Mutating a nanobody against a PilZ domain protein

The target is a PilZ domain-containing protein from Pseudidiomarina, possibly just one domain of it: MATKRLNIDTEEQLRRAYMPFIKQGALFVATDDPYKLGDELTLVVRLPEDTEDTLVKGTVVWLSPATASTSDLRGIGVQFRDDKSHLRNRIETKLGNFGESASPTATM

The starting binder is a 120-residue nanobody: QVQLQESGGGSVQAGGSLRLSCVASGSISIINLMDWYRQAPGKQRELVAGIDSVGRTVYGDFVKGRFTISRDNAKNTVYLQMDSLKPEDTAVYYCAALVFGRSGTRQEYWGHGTQVTVSS

Co-folded model of the target and the binder:
């Protein structure tokens, strides 16, 4: 099974990569490597400000063609499969905290 | 193709309010992000506010509770309510959208911008 590393340095990069409209959640991975729909892989994900990697198995459910206007728009969408590390929840927590800390009067 | 059209810019005195609108039209499948950016002369473009497909919002640190973003999915429209405006808010405000198209594409679209001028 192929392995793909995805280092996400900032919450804004995470926000742009996260695909909440995909069932079970998905991450967009910028890559010029060849993939096809249905390919299975392991993502090794480093989230913003985390000191450790998170592994999740995924399935390619989205292909953005090489003709996309910039290199960060080309790649694949990888749907989480068997998310034992709870990566989806961790992403949504970071994105919720990011929005709250940037929001004017966020209250709990 | 997706087209973004901003409106609502203009001139206002400090302490005033403006409401910006951005309408997305064209061949739209899924708009993941609809965001407002601004750029003042000699400065880098910066995120003002953003909203994703599930309604999660973000704001730039300089906003300090003065602006509110909202989205009407039925109209493919995003709004930016700007209150307590300051002269340093003077900039061109751009609407941007990150769209996942029907052919599997992931594309970013930008509006032409609308000028906001805040005088002392």
């Amino acid at each position: 099974m192929a392995t793909k590393r995805l280092n996400i340095d900032t919450e804004e990069q995470l926000r742009r990569a996260y695909m909440p409209f995909i069932k079970q959640g998905a991450l967009f991975v910028a890559t010029d490597d060849p993939y096809k729909l249905g390919d299975e892989l392991t993502l090794v994900v480093r989230l913003p400000e985390d000191t450790e990697d998170t592994l999740v198995k995924g399935t390619v459910v989205w292909l953005s063609p090489a003709t996309a206007s910039t290199s960060d728009l080309r790649g694949i969408g990888v749907q989480f499969r068997d998310d034992k590390s709870h990566l989806r929840n961790r992403i949504e927590t970071k994105l919720g905290n990011f929005g709250e800390s940037a929001s004017p009067t966020a209250t709990m | 193709q997706v087209q973004l059209q901003e409106s609502g810019g203009g001139s206002v005195q400090a302490g005033g309010s403006l409401r910006l609108s951005c309408v997305a039209s064209g061949s739209i499948s899924i708009i993941n992000l609809m965001d407002w950016y601004r750029q003042a002369p000699g400065k880098q473009r910066e995120l003002v506010a953003g909203i994703d497909s599930v309604g999660r919002t973000v704001y730039g640190d300089f906003v300090k509770g003065r602006f509110t973003i909202s989205r009407d999915n039925a109209k493919n429209t995003v709004y930016l309510q700007m209150d307590s405006l300051k002269p340093e808010d003077t900039a061109v405000y751009y609407c941007a959208a990150l769209v996942f198209g029907r052919s599997g594409t992931r594309q970013e679209y930008w509006g032409h911008g609308t000028q906001v001028t805040v005088s002392s």

Residues are numbered sequentially along each chain, not by an antibody scheme. The site on the target includes the charged helical residues E12, R15 and R16, a loop from Y18 to F21, the strand residues F28 and W62, the nearby S64, P65, D72 and L73, and a helical patch around L95 and F98. All three of the binder's CDR loops take part.

Every structure and effect described here comes from computer prediction, not from measurement. Each design mutates the template, meaning the best binder so far, and is compared with it. The starting nanobody is the first template.

Q: Is L98H, in the binder's CDR3, harmful or helpful?

A: Very harmful, according to the prediction. The binder's L98 only grazes target R16 and L73, yet with histidine there the model finds no convincing way to dock the nanobody. A polar ring may be a poor substitute for a leucine that helps shape the loop, though such faint contacts cannot establish the cause. The template keeps L98.

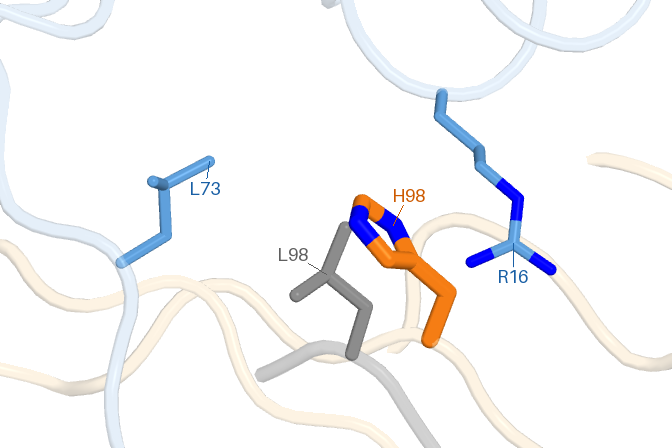
L98H beside target R16 and L73, with the old side chain gray, the new one orange and target residues blue, as in all the close-ups. Each close-up shows one of several predicted models, with close polar atoms joined by dashes; the text counts only contacts that most of the models share.

Q: Would L33F, in CDR1, disrupt binding to the target?

A: Yes, predicted binding is severely disrupted. The binder's L33 lies against target R15 and R16, whose long side chains offer hydrocarbon surface beneath their charged tips. Phenylalanine is also hydrophobic, but larger and more rigid, and the complex can no longer be placed reliably. The space probably suits only the smaller residue, and L33 stays.

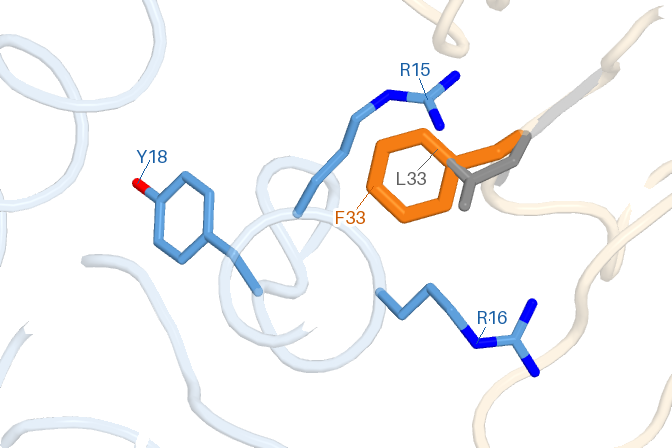
L33F laid onto the template's pose, with target R15, R16 and Y18.

Q: Should I prioritize F100K, in CDR3, when choosing which binders to make?

A: No, deprioritize it; predicted binding falls steeply. The binder's F100 nestles among target M19, F21 and W62, a hydrophobic and largely aromatic cluster. Lysine trades the ring for a flexible chain with a charge that is costly to bury, which plausibly explains why no dependable binding arrangement emerges. The mutation is dropped.

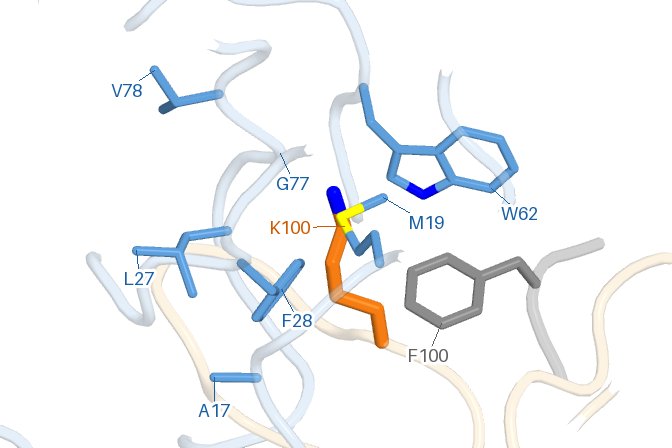
F100K laid onto the template's pose, with target residues including M19, F28 and W62.

Q: Following F100N, at the same position, how does the binder compare with the template?

A: It is predicted to bind far worse. Asparagine carries no charge, but it is small and polar, and the docking again becomes uncertain. Taken with lysine, this suggests that the shared problem is losing a large hydrophobic face against target M19, F21 and W62. F100 remains.

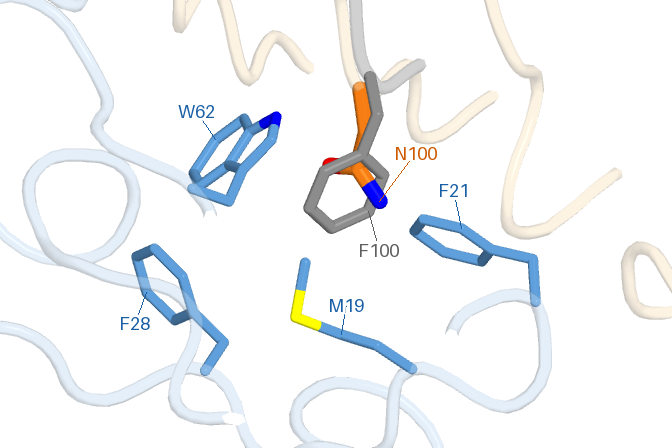
F100N with target M19, F21, F28 and W62.

Q: Is L98F, in CDR3, harmful or helpful?

A: Very harmful, it appears from the model. Leucine's light touch on target R16 and L73 gives way to a complex with no trustworthy placement. Phenylalanine is nonpolar, so polarity alone cannot account for both results at this position. Histidine and phenylalanine share a flat ring, which may not fit where the branched leucine does. L98 is retained.

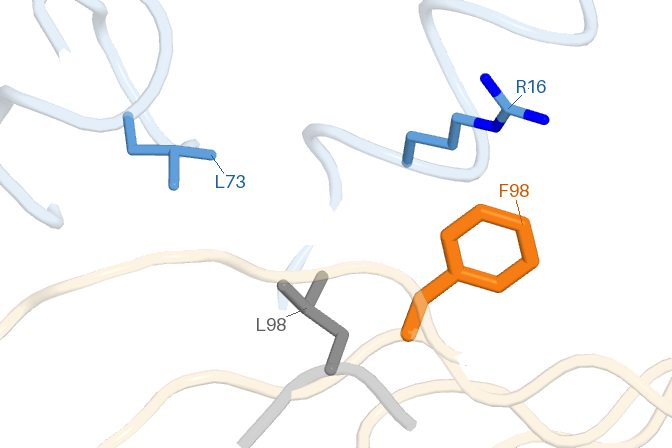
L98F with target R16 and L73.

Q: Would G104P, in CDR3, disrupt binding to the target?

A: Yes, predicted binding weakens. The backbone of the binder's G104 hydrogen-bonds to target W62, whereas proline makes no lasting contact. Binder R106 also loses its backbone hydrogen bond to target S64, and binder V58 leaves target G99, although binder L98 settles against target R16. Proline lacks a backbone NH and restricts the chain, so it probably upsets the loop's fit along the target. Glycine stays.

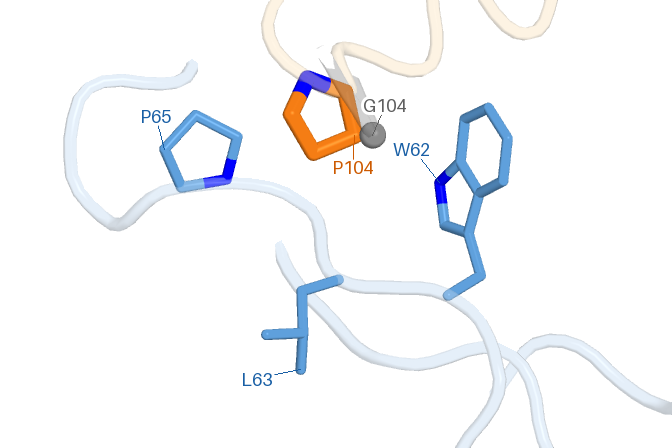
G104P with target W62, L63 and P65.

Q: Should I prioritize R106L, in CDR3?

A: No; binding is expected to fall. The binder's R106 rests on target F28 and L73 and hydrogen-bonds to the backbone of target R16 and D72, despite lying near R16's positive charge. Leucine keeps the packing, and the loop picks up other contacts, including a backbone hydrogen bond to target L73. However, the bonds to R16 and D72 are gone. Arginine's polar tip seems worth more than the charge repulsion costs, and R106 is kept.

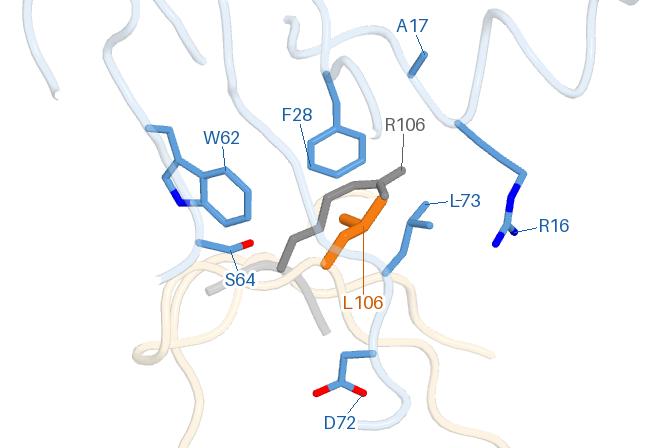
R106L with target residues including R16, F28, D72 and L73.

Q: Following V58W, in CDR2, how does the binder compare with the template?

A: It is predicted to bind comparably. Valine touches target R15, F98 and G99, while tryptophan keeps the first two and reaches L95 in place of G99. Small changes elsewhere run both ways. There appears to be room for a large ring here but no net reward for it, so the template keeps V58.

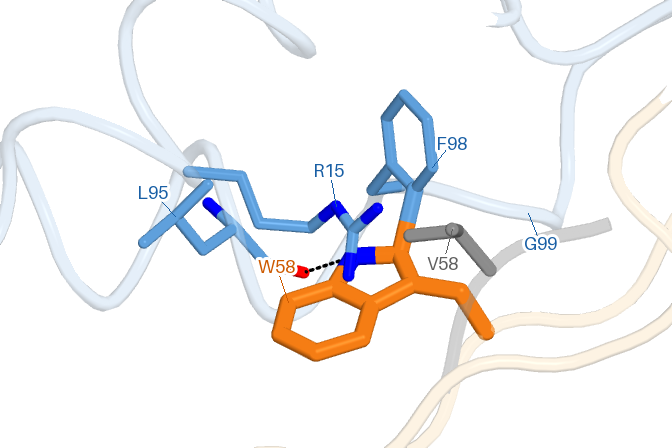
V58W with target R15, L95, F98 and G99.

Q: Is I30E, in CDR1, harmful or helpful?

A: Neither, going by the prediction. Both isoleucine and glutamate lie against target F21. Glutamate may offer its hydrocarbon stem to the ring while leaving its charge in water. Binder R106 loses contacts with target S64, D72 and L73, and binder L98 gains one with target R16, to no clear overall effect. I30 stays.

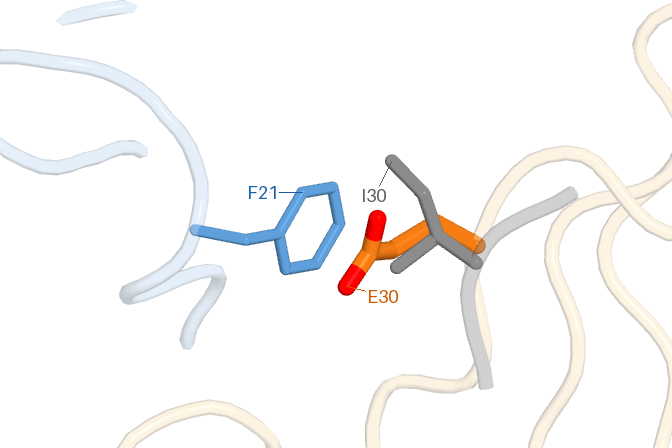
I30E with target F21.

Q: Would D35W, in CDR1, disrupt binding to the target?

A: Yes, drastically so in the prediction. The binder's D35 forms a salt bridge with target R15, while also sitting near the negative target E12. Tryptophan removes that repulsion, but it also removes the salt bridge and adds much bulk, and the model no longer settles on a credible complex. Either the lost pairing or crowding could be responsible. D35 remains.

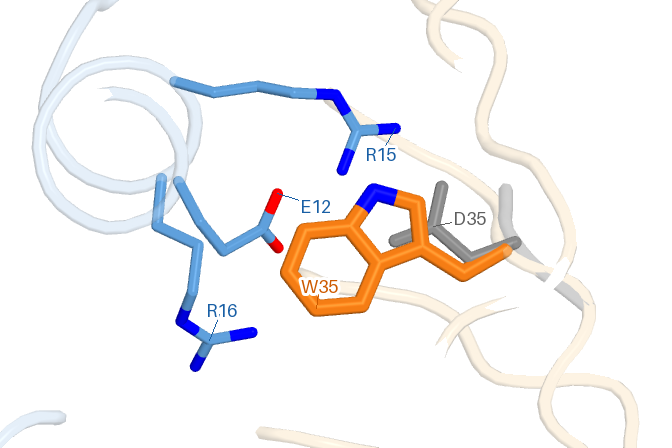
D35W laid onto the template's pose, with target E12, R15 and R16.

Q: Should I prioritize R56M, in CDR2?

A: There is no particular reason to; predicted binding is about unchanged. Arginine leans on target L95, and methionine touches both L95 and E92. The nanobody shifts its position, and binder R106 loses contact with target S64 and L73. A long side chain, charged or not, seems adequate here, and R56 stays in the template.

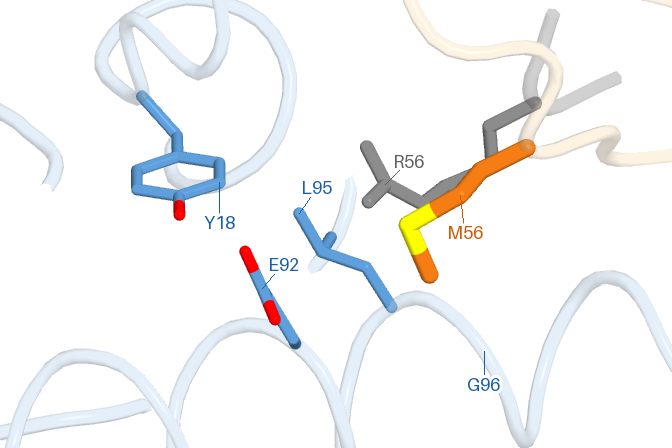
R56M with target Y18, E92, L95 and G96.

Q: Following I51L, in CDR2, how does the binder compare with the template?

A: The two are expected to bind about equally. Isoleucine and leucine each just brush target R15. Exchanging hydrophobic residues of the same size at the fringe of the interface apparently changes little, and the mutation is not carried forward.

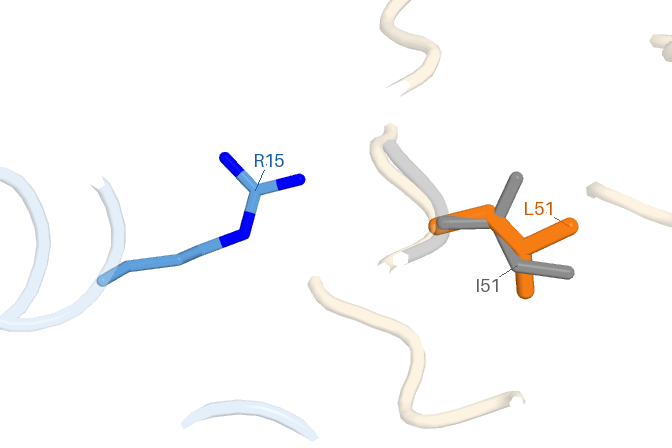
I51L with target R15.

Q: Is D52N, in CDR2, harmful or helpful?

A: Helpful, the prediction indicates. Aspartate and asparagine both make only glancing contact with target P20, and binder R106 loses its contacts with target S64 and L73, so the contacts do not explain the gain. One possibility is that a neutral amide is easier to accommodate than a charge beside a nonpolar proline. D52N joins the template.

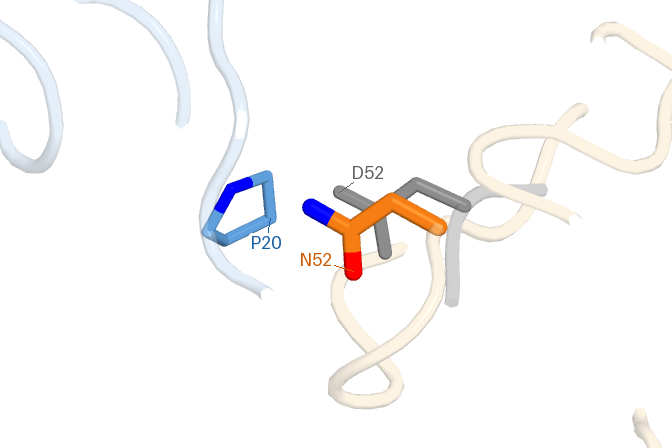
D52N with target P20.

Q: Would G104L, in CDR3, disrupt binding to the target?

A: Yes, the modelled binding is weaker. In this template the binder's G104 skims target W62, L63, S64 and P65. Leucine makes a firmer contact with L63, yet that brings no net benefit. Since proline also did worse, the loop probably relies on glycine's small size or backbone freedom. G104 is retained.

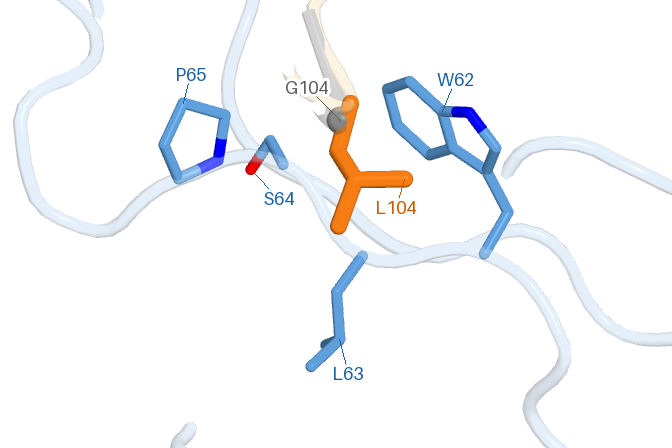
G104L with target W62, L63, S64 and P65.

Q: Should I prioritize I30L, in CDR1?

A: No, put it well down the list; predicted binding drops sharply. Leucine rests on target F21 just as isoleucine does, so the contacts leave the drop unexplained. Glutamate was tolerated here on the earlier template, which argues against a simple need for hydrophobicity or for isoleucine's exact shape. I30 stays.

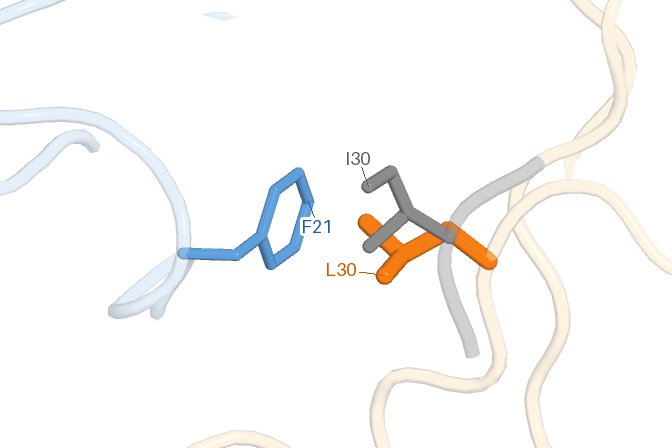
I30L with target F21.

Q: Following E108D, in CDR3, how does the binder compare with the template?

A: It is predicted to bind better. Both glutamate and aspartate form a salt bridge with target R16. Aspartate is one carbon shorter and may hold its charge in a better position, or give up less flexibility on binding, though the contacts look alike. The template now carries D52N+E108D.

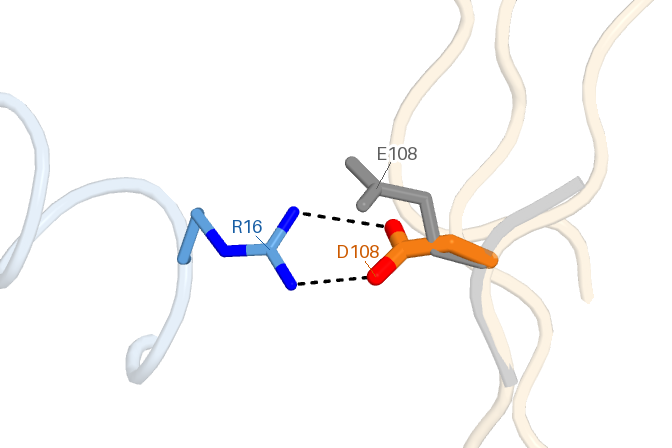
E108D with target R16.

Q: Is S29F, in CDR1, harmful or helpful?

A: Helpful, in the model's estimate. The binder's S29 has no persistent contact with the target, while phenylalanine reaches target W62. Binder S53 also comes to rest against target F21. The new ring likely extends the hydrophobic contact that binder F100 already makes with this aromatic patch. S29F enters the template.

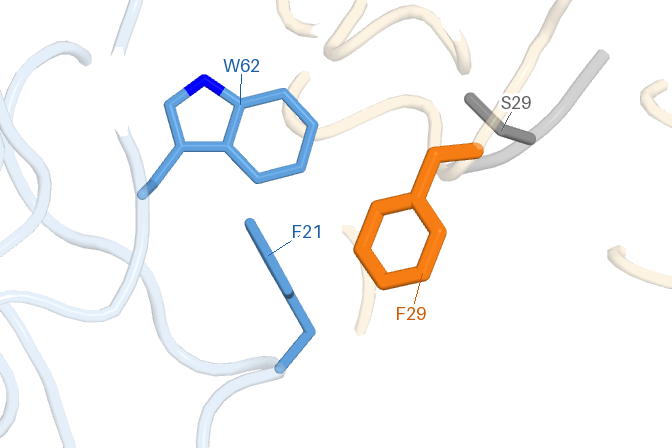
S29F with target F21 and W62.

The best design overall is S29F+D52N+E108D. It is predicted to bind far better than the starting nanobody, and its interface is modelled with confidence.

Its sequence is: QVQLQESGGGSVQAGGSLRLSCVASGSIFIINLMDWYRQAPGKQRELVAGINSVGRTVYGDFVKGRFTISRDNAKNTVYLQMDSLKPEDTAVYYCAALVFGRSGTRQDYWGHGTQVTVSS

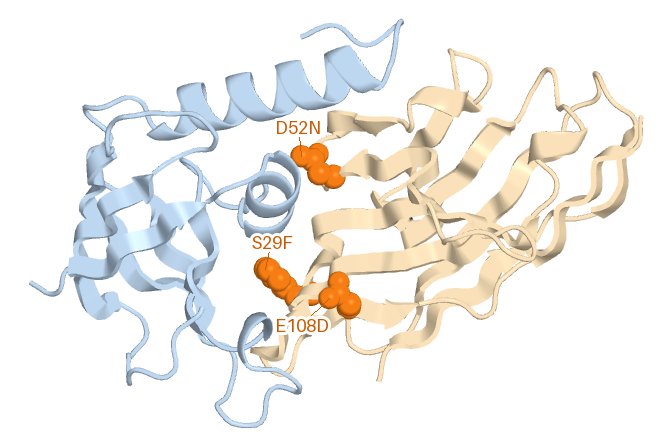
The whole final complex, with the target pale blue, the binder pale orange and the side chains that differ from the start as orange spheres.

The predictions favor a binder that covers the target's M19, F21 and W62 with hydrophobic side chains. That means aromatic rings at binder positions 100 and 29, with I30 alongside. Around target R15 and R16, they favor short acidic partners, binder D35 and D108 respectively, with leucines at binder positions 33 and 98.

In the rest of CDR3, the predictions favor glycine at 104, whose backbone hydrogen-bonds to target W62 and S64 in the final model, and arginine at 106, which bonds to the backbone of target R16 and D72. In CDR2 they prefer asparagine to aspartate at 52, while positions 51, 56 and 58 each tolerated the one substitution tried.

The changes they disfavor in the binder are rings at 33, 35 or 98, polar or charged residues at 100, proline or leucine at 104, and leucine at 106 or 30. Even a conservative swap, or one at a residue that hardly meets the target, can carry a large predicted cost.